# Nanobody substitutions against Galdieria Enhancer of rudimentary homolog

The target is Enhancer of rudimentary homolog from Galdieria, and the binder is a nanobody (VHH).

Target sequence: MGFSPVLVLVQWNRNKSSKTFYEYPSLEEALQGLCSWYENQLRQVQPHLVRIRYEANDLLHFLQQLTQLECLLYDSREGKYIPYGKEWIKQRMLGFLTRKANMK

Starting nanobody: QVQLQESGGGLVEAGGSLRLSCLGSGLYSELFYVGWFRQAPGKEREFVASILPHSGTTNYADSVKGRFTISRDNAKNTVYLQMSSLKPEDTAVYYCAGYAFFEDMVWGQGTQVTVSS

Here is the predicted structure of the unmutated complex.
């Protein structure tokens, strides 16, 4: 567990009231949180299916579509949060999904 | 906001084929789910087929598996439903629907498919 949380700033759609943020104990948990958001949305649109199926690039496409998505990591050497944008997050997500052995 | 428009419906003999199209500016870039649904007179709207526009991952209702194929052309913002081996039971208004992140489903106006025996 790190001493500072990872923050995810998101604006879900063009309505500014959809802007919010989430705290996670680690980058890995933040990435898992993004996966869970996507999976929940996908389940909502496919209530007729017992199991959802998607590929990594479907998730990455979903993240690209968000109006705003930033991941903020605390840098103790600089004493501040450093923001990372969609491209950085997508690269880390691809690595994360590759490490999950059960992702197909 | 994405707007969807279906085309390609019509009258066809049993055993015949039709291809439906669903066109929407922003379909590929804004939607993460596109589906075809149908509603016969006196019945509730039912799922037919779906596609995830980016990967092309598809799902089908059991009643149409092997007969219908959903596909997409992302450059043209179009999703297709190729219907083959049509039966009178396939007679319905067919709707294209899409889902954008955290918004309501977007529905087309529908296109009539009538299969004569």
């Amino acid at each position: 567990m790190g001493f500072s949380p990872v923050l995810v700033l998101v604006q879900w759609n063009r309505n500014k009231s959809s802007k919010t943020f989430y705290e996670y104990p680690s980058l890995e948990e933040a990435l898992q949180g993004l996966c869970s958001w996507y999976e929940n949305q996908l389940r909502q649109v496919q209530p007729h299916l017992v199991r959802i199926r998607y590929e990594a690039n479907d998730l990455l496409h979903f993240l690209q579509q968000l109006t705003q998505l930033e991941c903020l990591l605390y840098d103790s050497r600089e004493g501040k949060y450093i923001p990372y944008g969609k491209e950085w997050i997508k690269q880390r997500m691809l690595g994360f999904l590759t490490r999950k052995a059960n992702m197909k | 906001q994405v707007q969807l428009q279906e085309s390609g419906g019509g009258l066809v003999e049993a055993g015949g084929s039709l291809r439906l199209s669903c066109l929407g500016s922003g379909l590929y870039s804004e939607l993460f789910y596109v589906g075809w649904f149908r509603q016969a007179p006196g019945k509730e709207r039912e799922f037919v087929a779906s596609i995830l526009p980016h990967s092309g991952t598809t799902n089908y209702a059991d009643s149409v598996k092997g007969r219908f194929t959903i596909s997409r052309d992302n450059a043209k913002n179009t999703v297709y439903l190729q219907m083959s081996s049509l039966k009178p039971e396939d007679t319905a208004v067919y709707y294209c629907a899409g889902y954008a992140f955290f918004e309501d489903m977007v529905w087309g106006q529908g296109t009539q498919v009538t299969v004569s025996s």

The site spans helical target residues between W37 and Q65, along with loop residues including W12, N13, R14, Q46, H48, L49 and R53 to E55. Numbering is sequential along each chain and follows no antibody scheme. All structures and binding effects here are computed, not measured.

## 1. Y33R and L52T

The binder's Y33, in CDR1, packs against target V45 and Q46, while L52, in CDR2, rests on Y54 and D58. Replacing both is predicted to be severely damaging, and the starting design remains the running best. No reliable binding pose emerges. Lost hydrophobic packing is a plausible cause, though either substitution could be responsible.

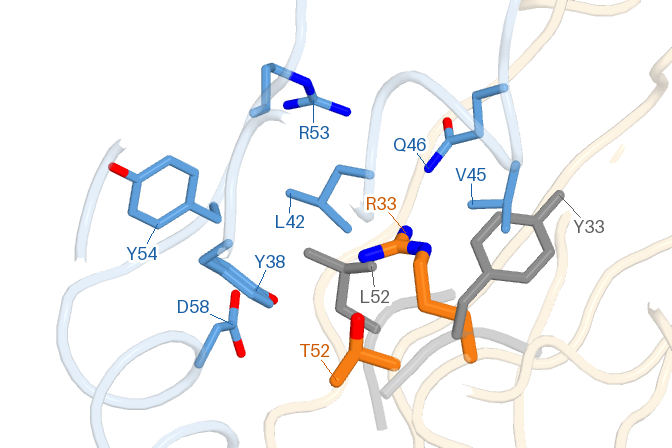
Y33R and L52T near target V45, Q46, Y54 and D58, with old side chains gray, new ones orange and target residues blue. The close-ups each come from a single predicted structure, whose polar contacts are dashed; the text goes by what most predictions agree on, which may be fewer bonds.

## 2. E30R

E30, in CDR1, only grazes target Q65. Arginine here is expected to enhance affinity, and E30R joins the running best. The new side chain lies near target R14, a like charge that would normally repel it, so the contacts do not explain the gain.

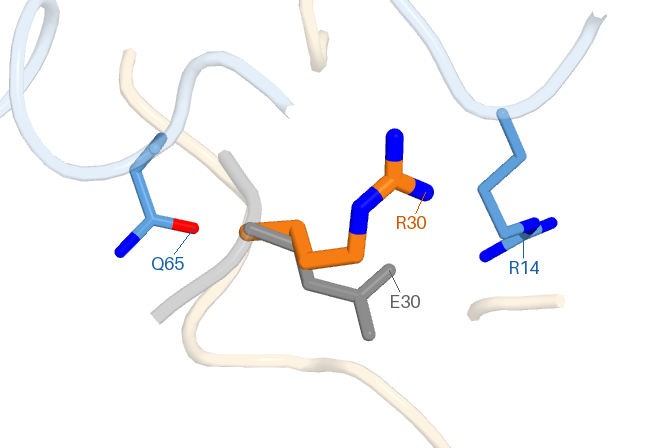
E30R with target R14 and Q65.

## 3. F101L

In CDR3, F101 packs against target F62. The leucine variant underperforms in silico and is dropped. L101 reaches W12, Q41, F62 and L66, and binder M105 meets V45, but neighboring F102 loses W37. Touching more residues may not make up for losing a broad, flat ring in this aromatic patch.

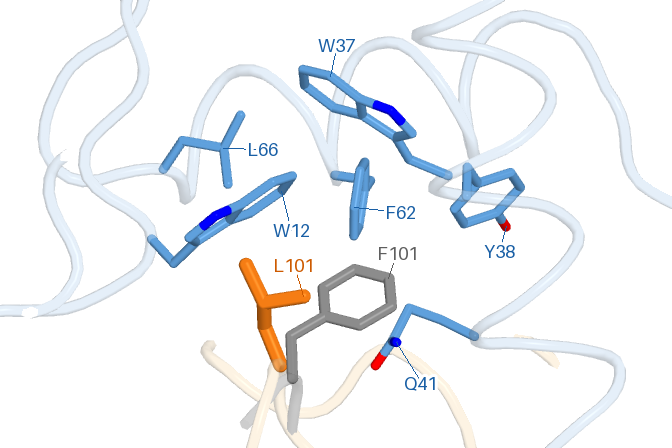
F101L among target W12, Q41, F62 and L66.

## 4. N59Y and Y99F

N59, in CDR2, touches target L49 and hydrogen-bonds to R53. Y99, in CDR3, lies against V45 and hydrogen-bonds to Q41. Together the substitutions are expected to reduce affinity, so neither is kept.

Y59 packs on Q46, L49 and R53 and bonds to the R53 backbone, while binder T57 loses R53. F99 keeps V45 but lacks the hydroxyl for Q41, which now bonds to the backbone of binder F102. The contacts single out no cause.

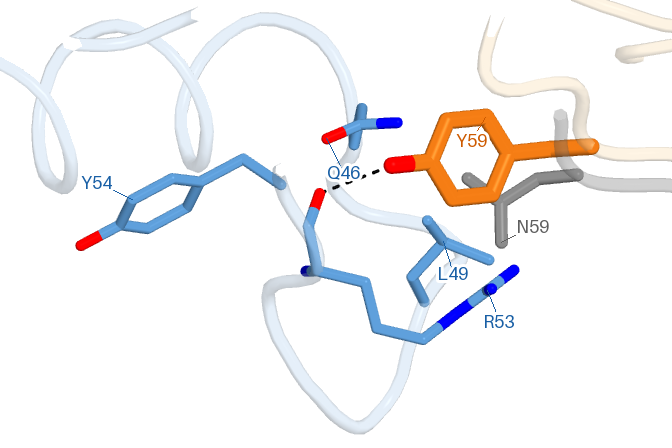
N59Y with target Q46, L49 and R53.

## 5. Y99M

This round changes only Y99, the partner of target Q41 and V45. Methionine is predicted to be advantageous and is carried forward.

M99 keeps V45 and gives up the Q41 hydrogen bond, which the F102 backbone takes over. Binder F32 gains V45 and L52 gains L42, although F102 loses W37. A slimmer, flexible side chain may let its neighbors settle closer to the helix.

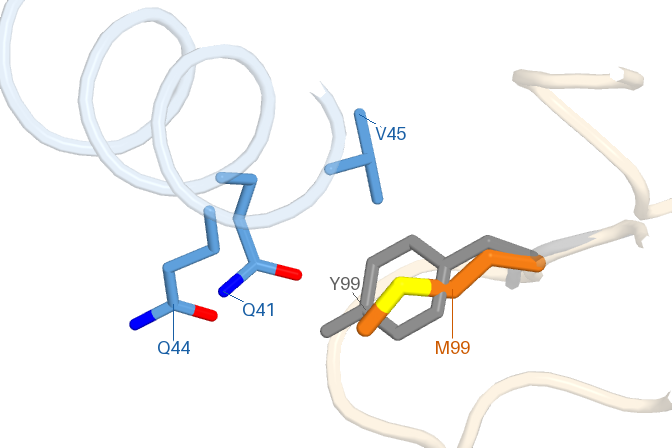
Y99M beside target Q41 and V45.

## 6. T57R

T57, in CDR2, lies against target R53. With arginine, predicted affinity is about the same, and the running best stands.

R57 keeps that contact and forms a salt bridge with E55. The backbones of binder S29 and F102 gain hydrogen bonds to Q65 and N13, but L52 loses Y54 and D58, and Y33 loses Q46. Gains and losses may cancel.

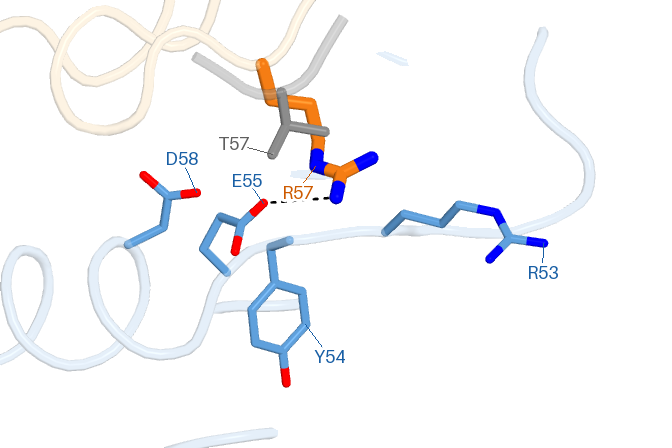
T57R with target R53 and E55.

## 7. N59Y and M99V

Binder N59 contacts target L49 and R53, and M99 packs against V45. The pair is predicted to be tolerated, without a gain, and is not adopted. Y59 touches Q46 and L49 and bonds to the R53 backbone, while V99 retains V45. Unless opposing effects cancel, both positions appear to have some latitude.

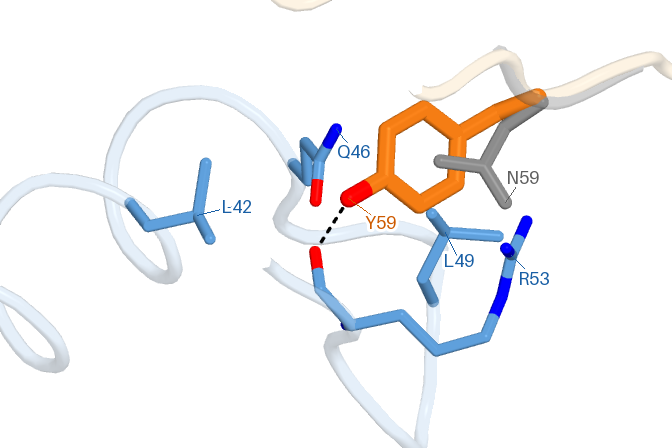
N59Y near target Q46, L49 and R53.

## 8. L27E and F101R

L27, in CDR1, has no lasting contact with the target, whereas F101 now nestles among Y38, Q41, F62 and Q65. This variant underperforms badly in silico and is discarded.

E27 forms a salt bridge with target R14. R101 leaves the phenylalanine's partners for N13 and sits near the like charge of R14. Vacating the aromatic patch probably costs more than the salt bridge returns, though the two effects are not separated.

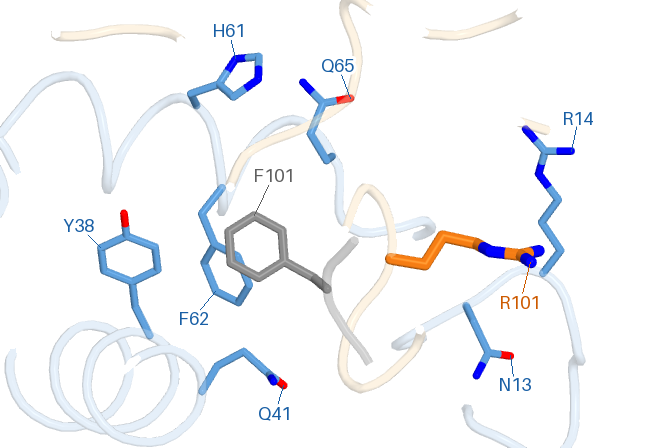
F101R with target N13, R14, Y38, Q41, F62 and Q65.

## 9. F102L

F102, in CDR3, packs against target W12, Q41 and F62, and its backbone bonds to Q41. Leucine is expected to reduce affinity, so phenylalanine stays. L102 keeps W12 and the backbone bond but loses the packing on Q41 and F62, and binder L52 loses L42. The smaller side chain seems unable to span the patch.

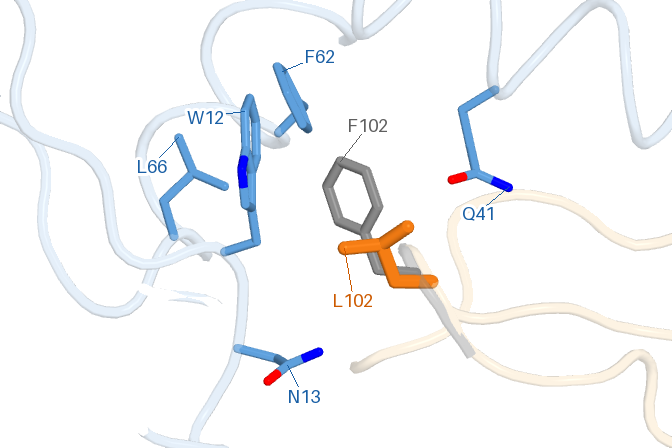
F102L beside target W12, Q41 and F62.

## 10. Y33H

Binder Y33 covers target V45 and Q46. Histidine is predicted to be highly damaging and is not retained. The complex cannot be modelled with confidence, which suggests that a smaller, more polar ring is a poor substitute for tyrosine here.

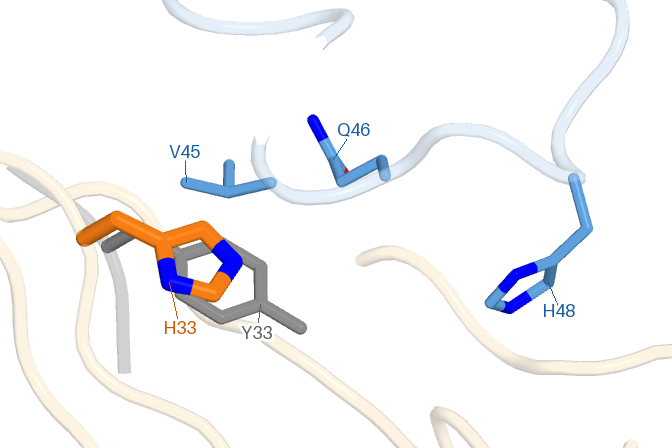
Y33H with target V45 and Q46.

## 11. H54F

H54, in CDR2, sits against target N57 and H61. Phenylalanine underperforms in silico, leaving the running best unchanged. F54 touches the same residues, so the contacts give no clear reason. These polar neighbors may prefer a ring that can hydrogen-bond, as H54 does with H61 in the starting design.

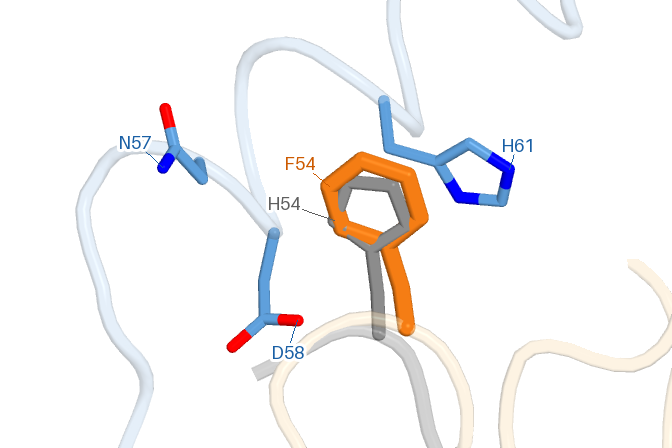
H54F against target N57 and H61.

## 12. T57V and F102Y

Binder T57 touches target R53, and F102 lies across W12, Q41 and F62. The double substitution outperforms the running best in silico and replaces it.

V57 packs against both R53 and E55, perhaps because a nonpolar group suits the carbon stretches of those side chains. Y102 preserves the phenylalanine's contacts, including the backbone bond to Q41. Neither substitution can be credited alone.

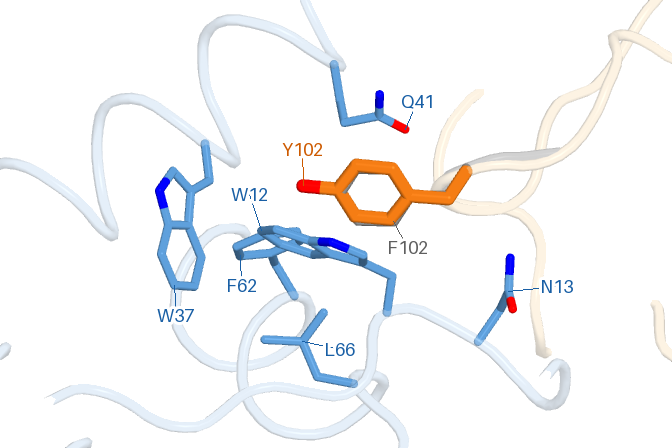
F102Y with target W12, Q41 and F62.

## 13. V57I

Binder V57 rests on target R53 and E55. Isoleucine is predicted to be tolerated but no better, so valine remains. I57 additionally reaches Y54 while binder L52 loses it, so the extra carbon seems merely to transfer a contact between neighbors.

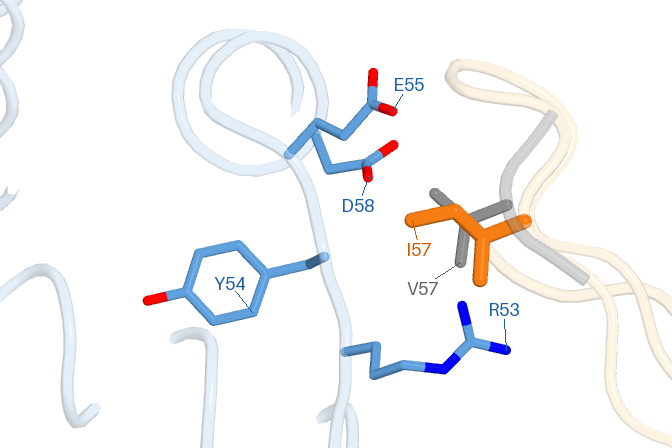
V57I near target R53, Y54 and E55.

## 14. Y33K and Y102K

Y33 now packs against target V45, and Y102 against W12, Q41 and F62. Lysine at both positions is expected to reduce affinity sharply, and the tyrosines stay. No credible pose is found. Putting charges on two largely hydrophobic surfaces is a likely cause, with each one's share unknown.

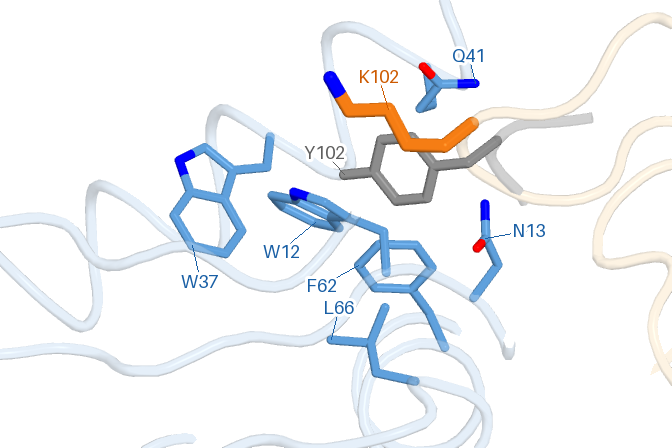
Y102K with target W12, Q41 and F62.

## 15. F101H and Y102S

Together, binder F101 and Y102 cover target W12, Y38, Q41, F62 and Q65. The substituted design underperforms by a wide margin in silico and is set aside.

H101 bonds to the W12 and Q65 backbones and touches F62, Q65 and L66, but loses Y38 and Q41. S102 keeps W12 and bonds to N13 and Q41, but loses F62. The added hydrogen bonds apparently cannot replace the packing of two large rings.

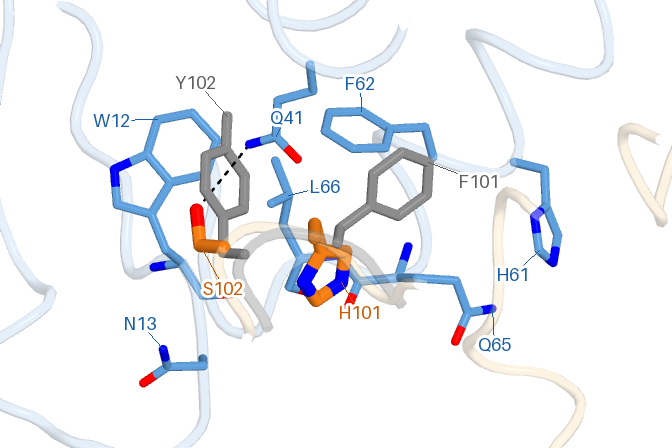
F101H and Y102S among target W12, N13, Q41, F62, Q65 and L66.

## 16. F101L

Leucine is tried again, now beside Y102, with F101 contacting target Y38, Q41, F62 and Q65. It is predicted to be strongly damaging and is not kept. L101 holds only Q41 and F62, which suggests that filling this site takes the full ring.

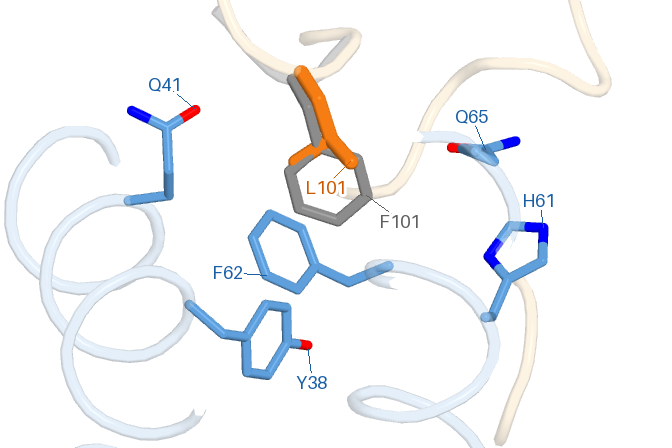
F101L with target Y38, Q41, F62 and Q65.

## 17. S55D and F101L

S55, in CDR2, touches target E55 and hydrogen-bonds to D58 through both side chain and backbone. F101 occupies the site between Y38, Q41, F62 and Q65. Changing both is expected to reduce affinity greatly, and the running best holds.

No dependable pose results. Aspartate would plausibly be repelled by E55 and D58, but F101L alone already carries a large predicted penalty, so the effect of S55D is uncertain.

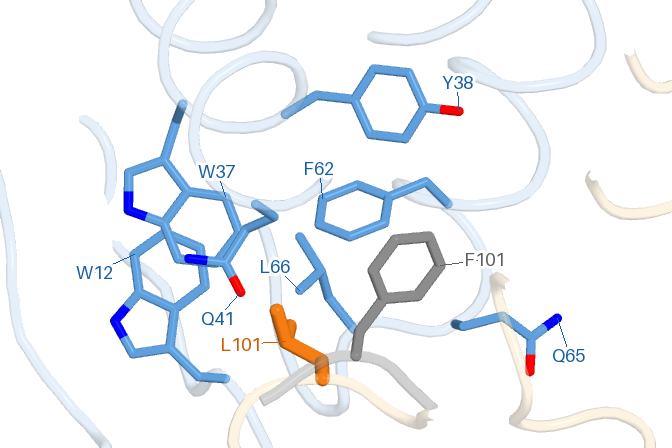
F101L near target Y38, Q41, F62 and Q65.

## 18. Y33H

Histidine is retested at position 33, where the tyrosine packs against target V45. The variant underperforms heavily in silico and is dropped.

This time there is a pose: H33 touches V45 and hydrogen-bonds to Q46, while framework F47 shifts from target H48 to L49. The new bond probably does not compensate for the smaller hydrophobic surface.

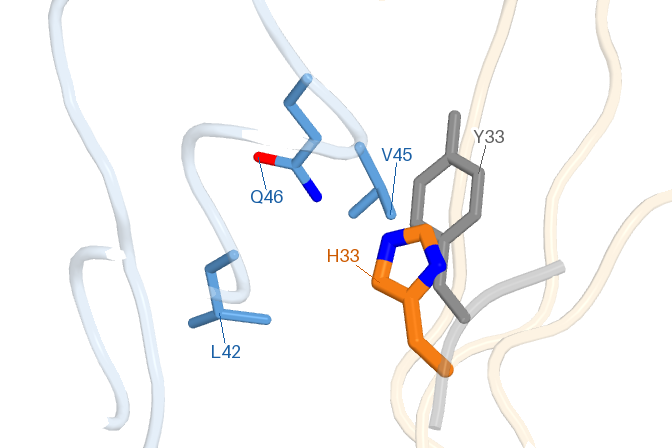
Y33H beside target V45 and Q46.

## The resulting design

The overall best comes from round 12 and carries E30R, T57V, Y99M and F102Y. It far outperforms the starting nanobody in silico, and its interface is predicted with confidence.

Final nanobody: QVQLQESGGGLVEAGGSLRLSCLGSGLYSRLFYVGWFRQAPGKEREFVASILPHSGVTNYADSVKGRFTISRDNAKNTVYLQMSSLKPEDTAVYYCAGMAFYEDMVWGQGTQVTVSS

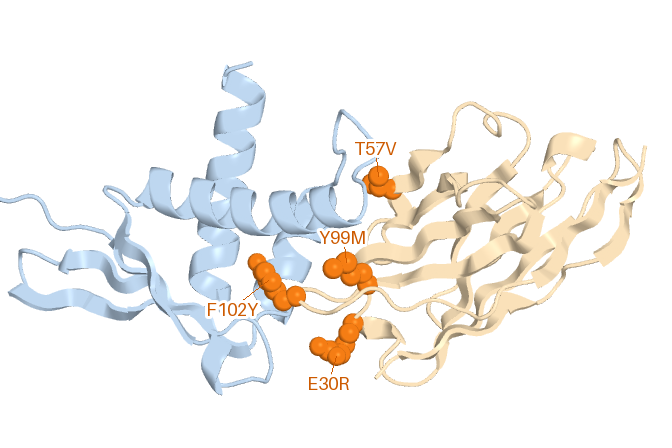
The final complex, with the target pale blue, the binder pale orange and side chains that differ from the start as orange spheres.

## What the predictions favor

The predictions favor large aromatic side chains at three binder positions: tyrosine at 33 over target V45, phenylalanine at 101 among Y38, Q41, F62 and Q65, and tyrosine or phenylalanine at 102 across W12, Q41 and F62. Binder F32 and M105 also cover V45, as does position 99, where methionine is preferred to tyrosine.

In CDR2, the favored design keeps L52 against target L42, Y54 and D58, histidine at 54 beside N57 and H61, and S55 bonded to D58. Binder T58 and N59 bond to R53, and position 57 accepts valine or isoleucine. In CDR1, arginine is preferred to glutamate at 30, for reasons that remain unclear.

Avoid shrinking the rings at 33, 101 and 102 or replacing them with charged side chains. Every variant that does so is predicted to bind worse, even when it gains hydrogen bonds or a salt bridge.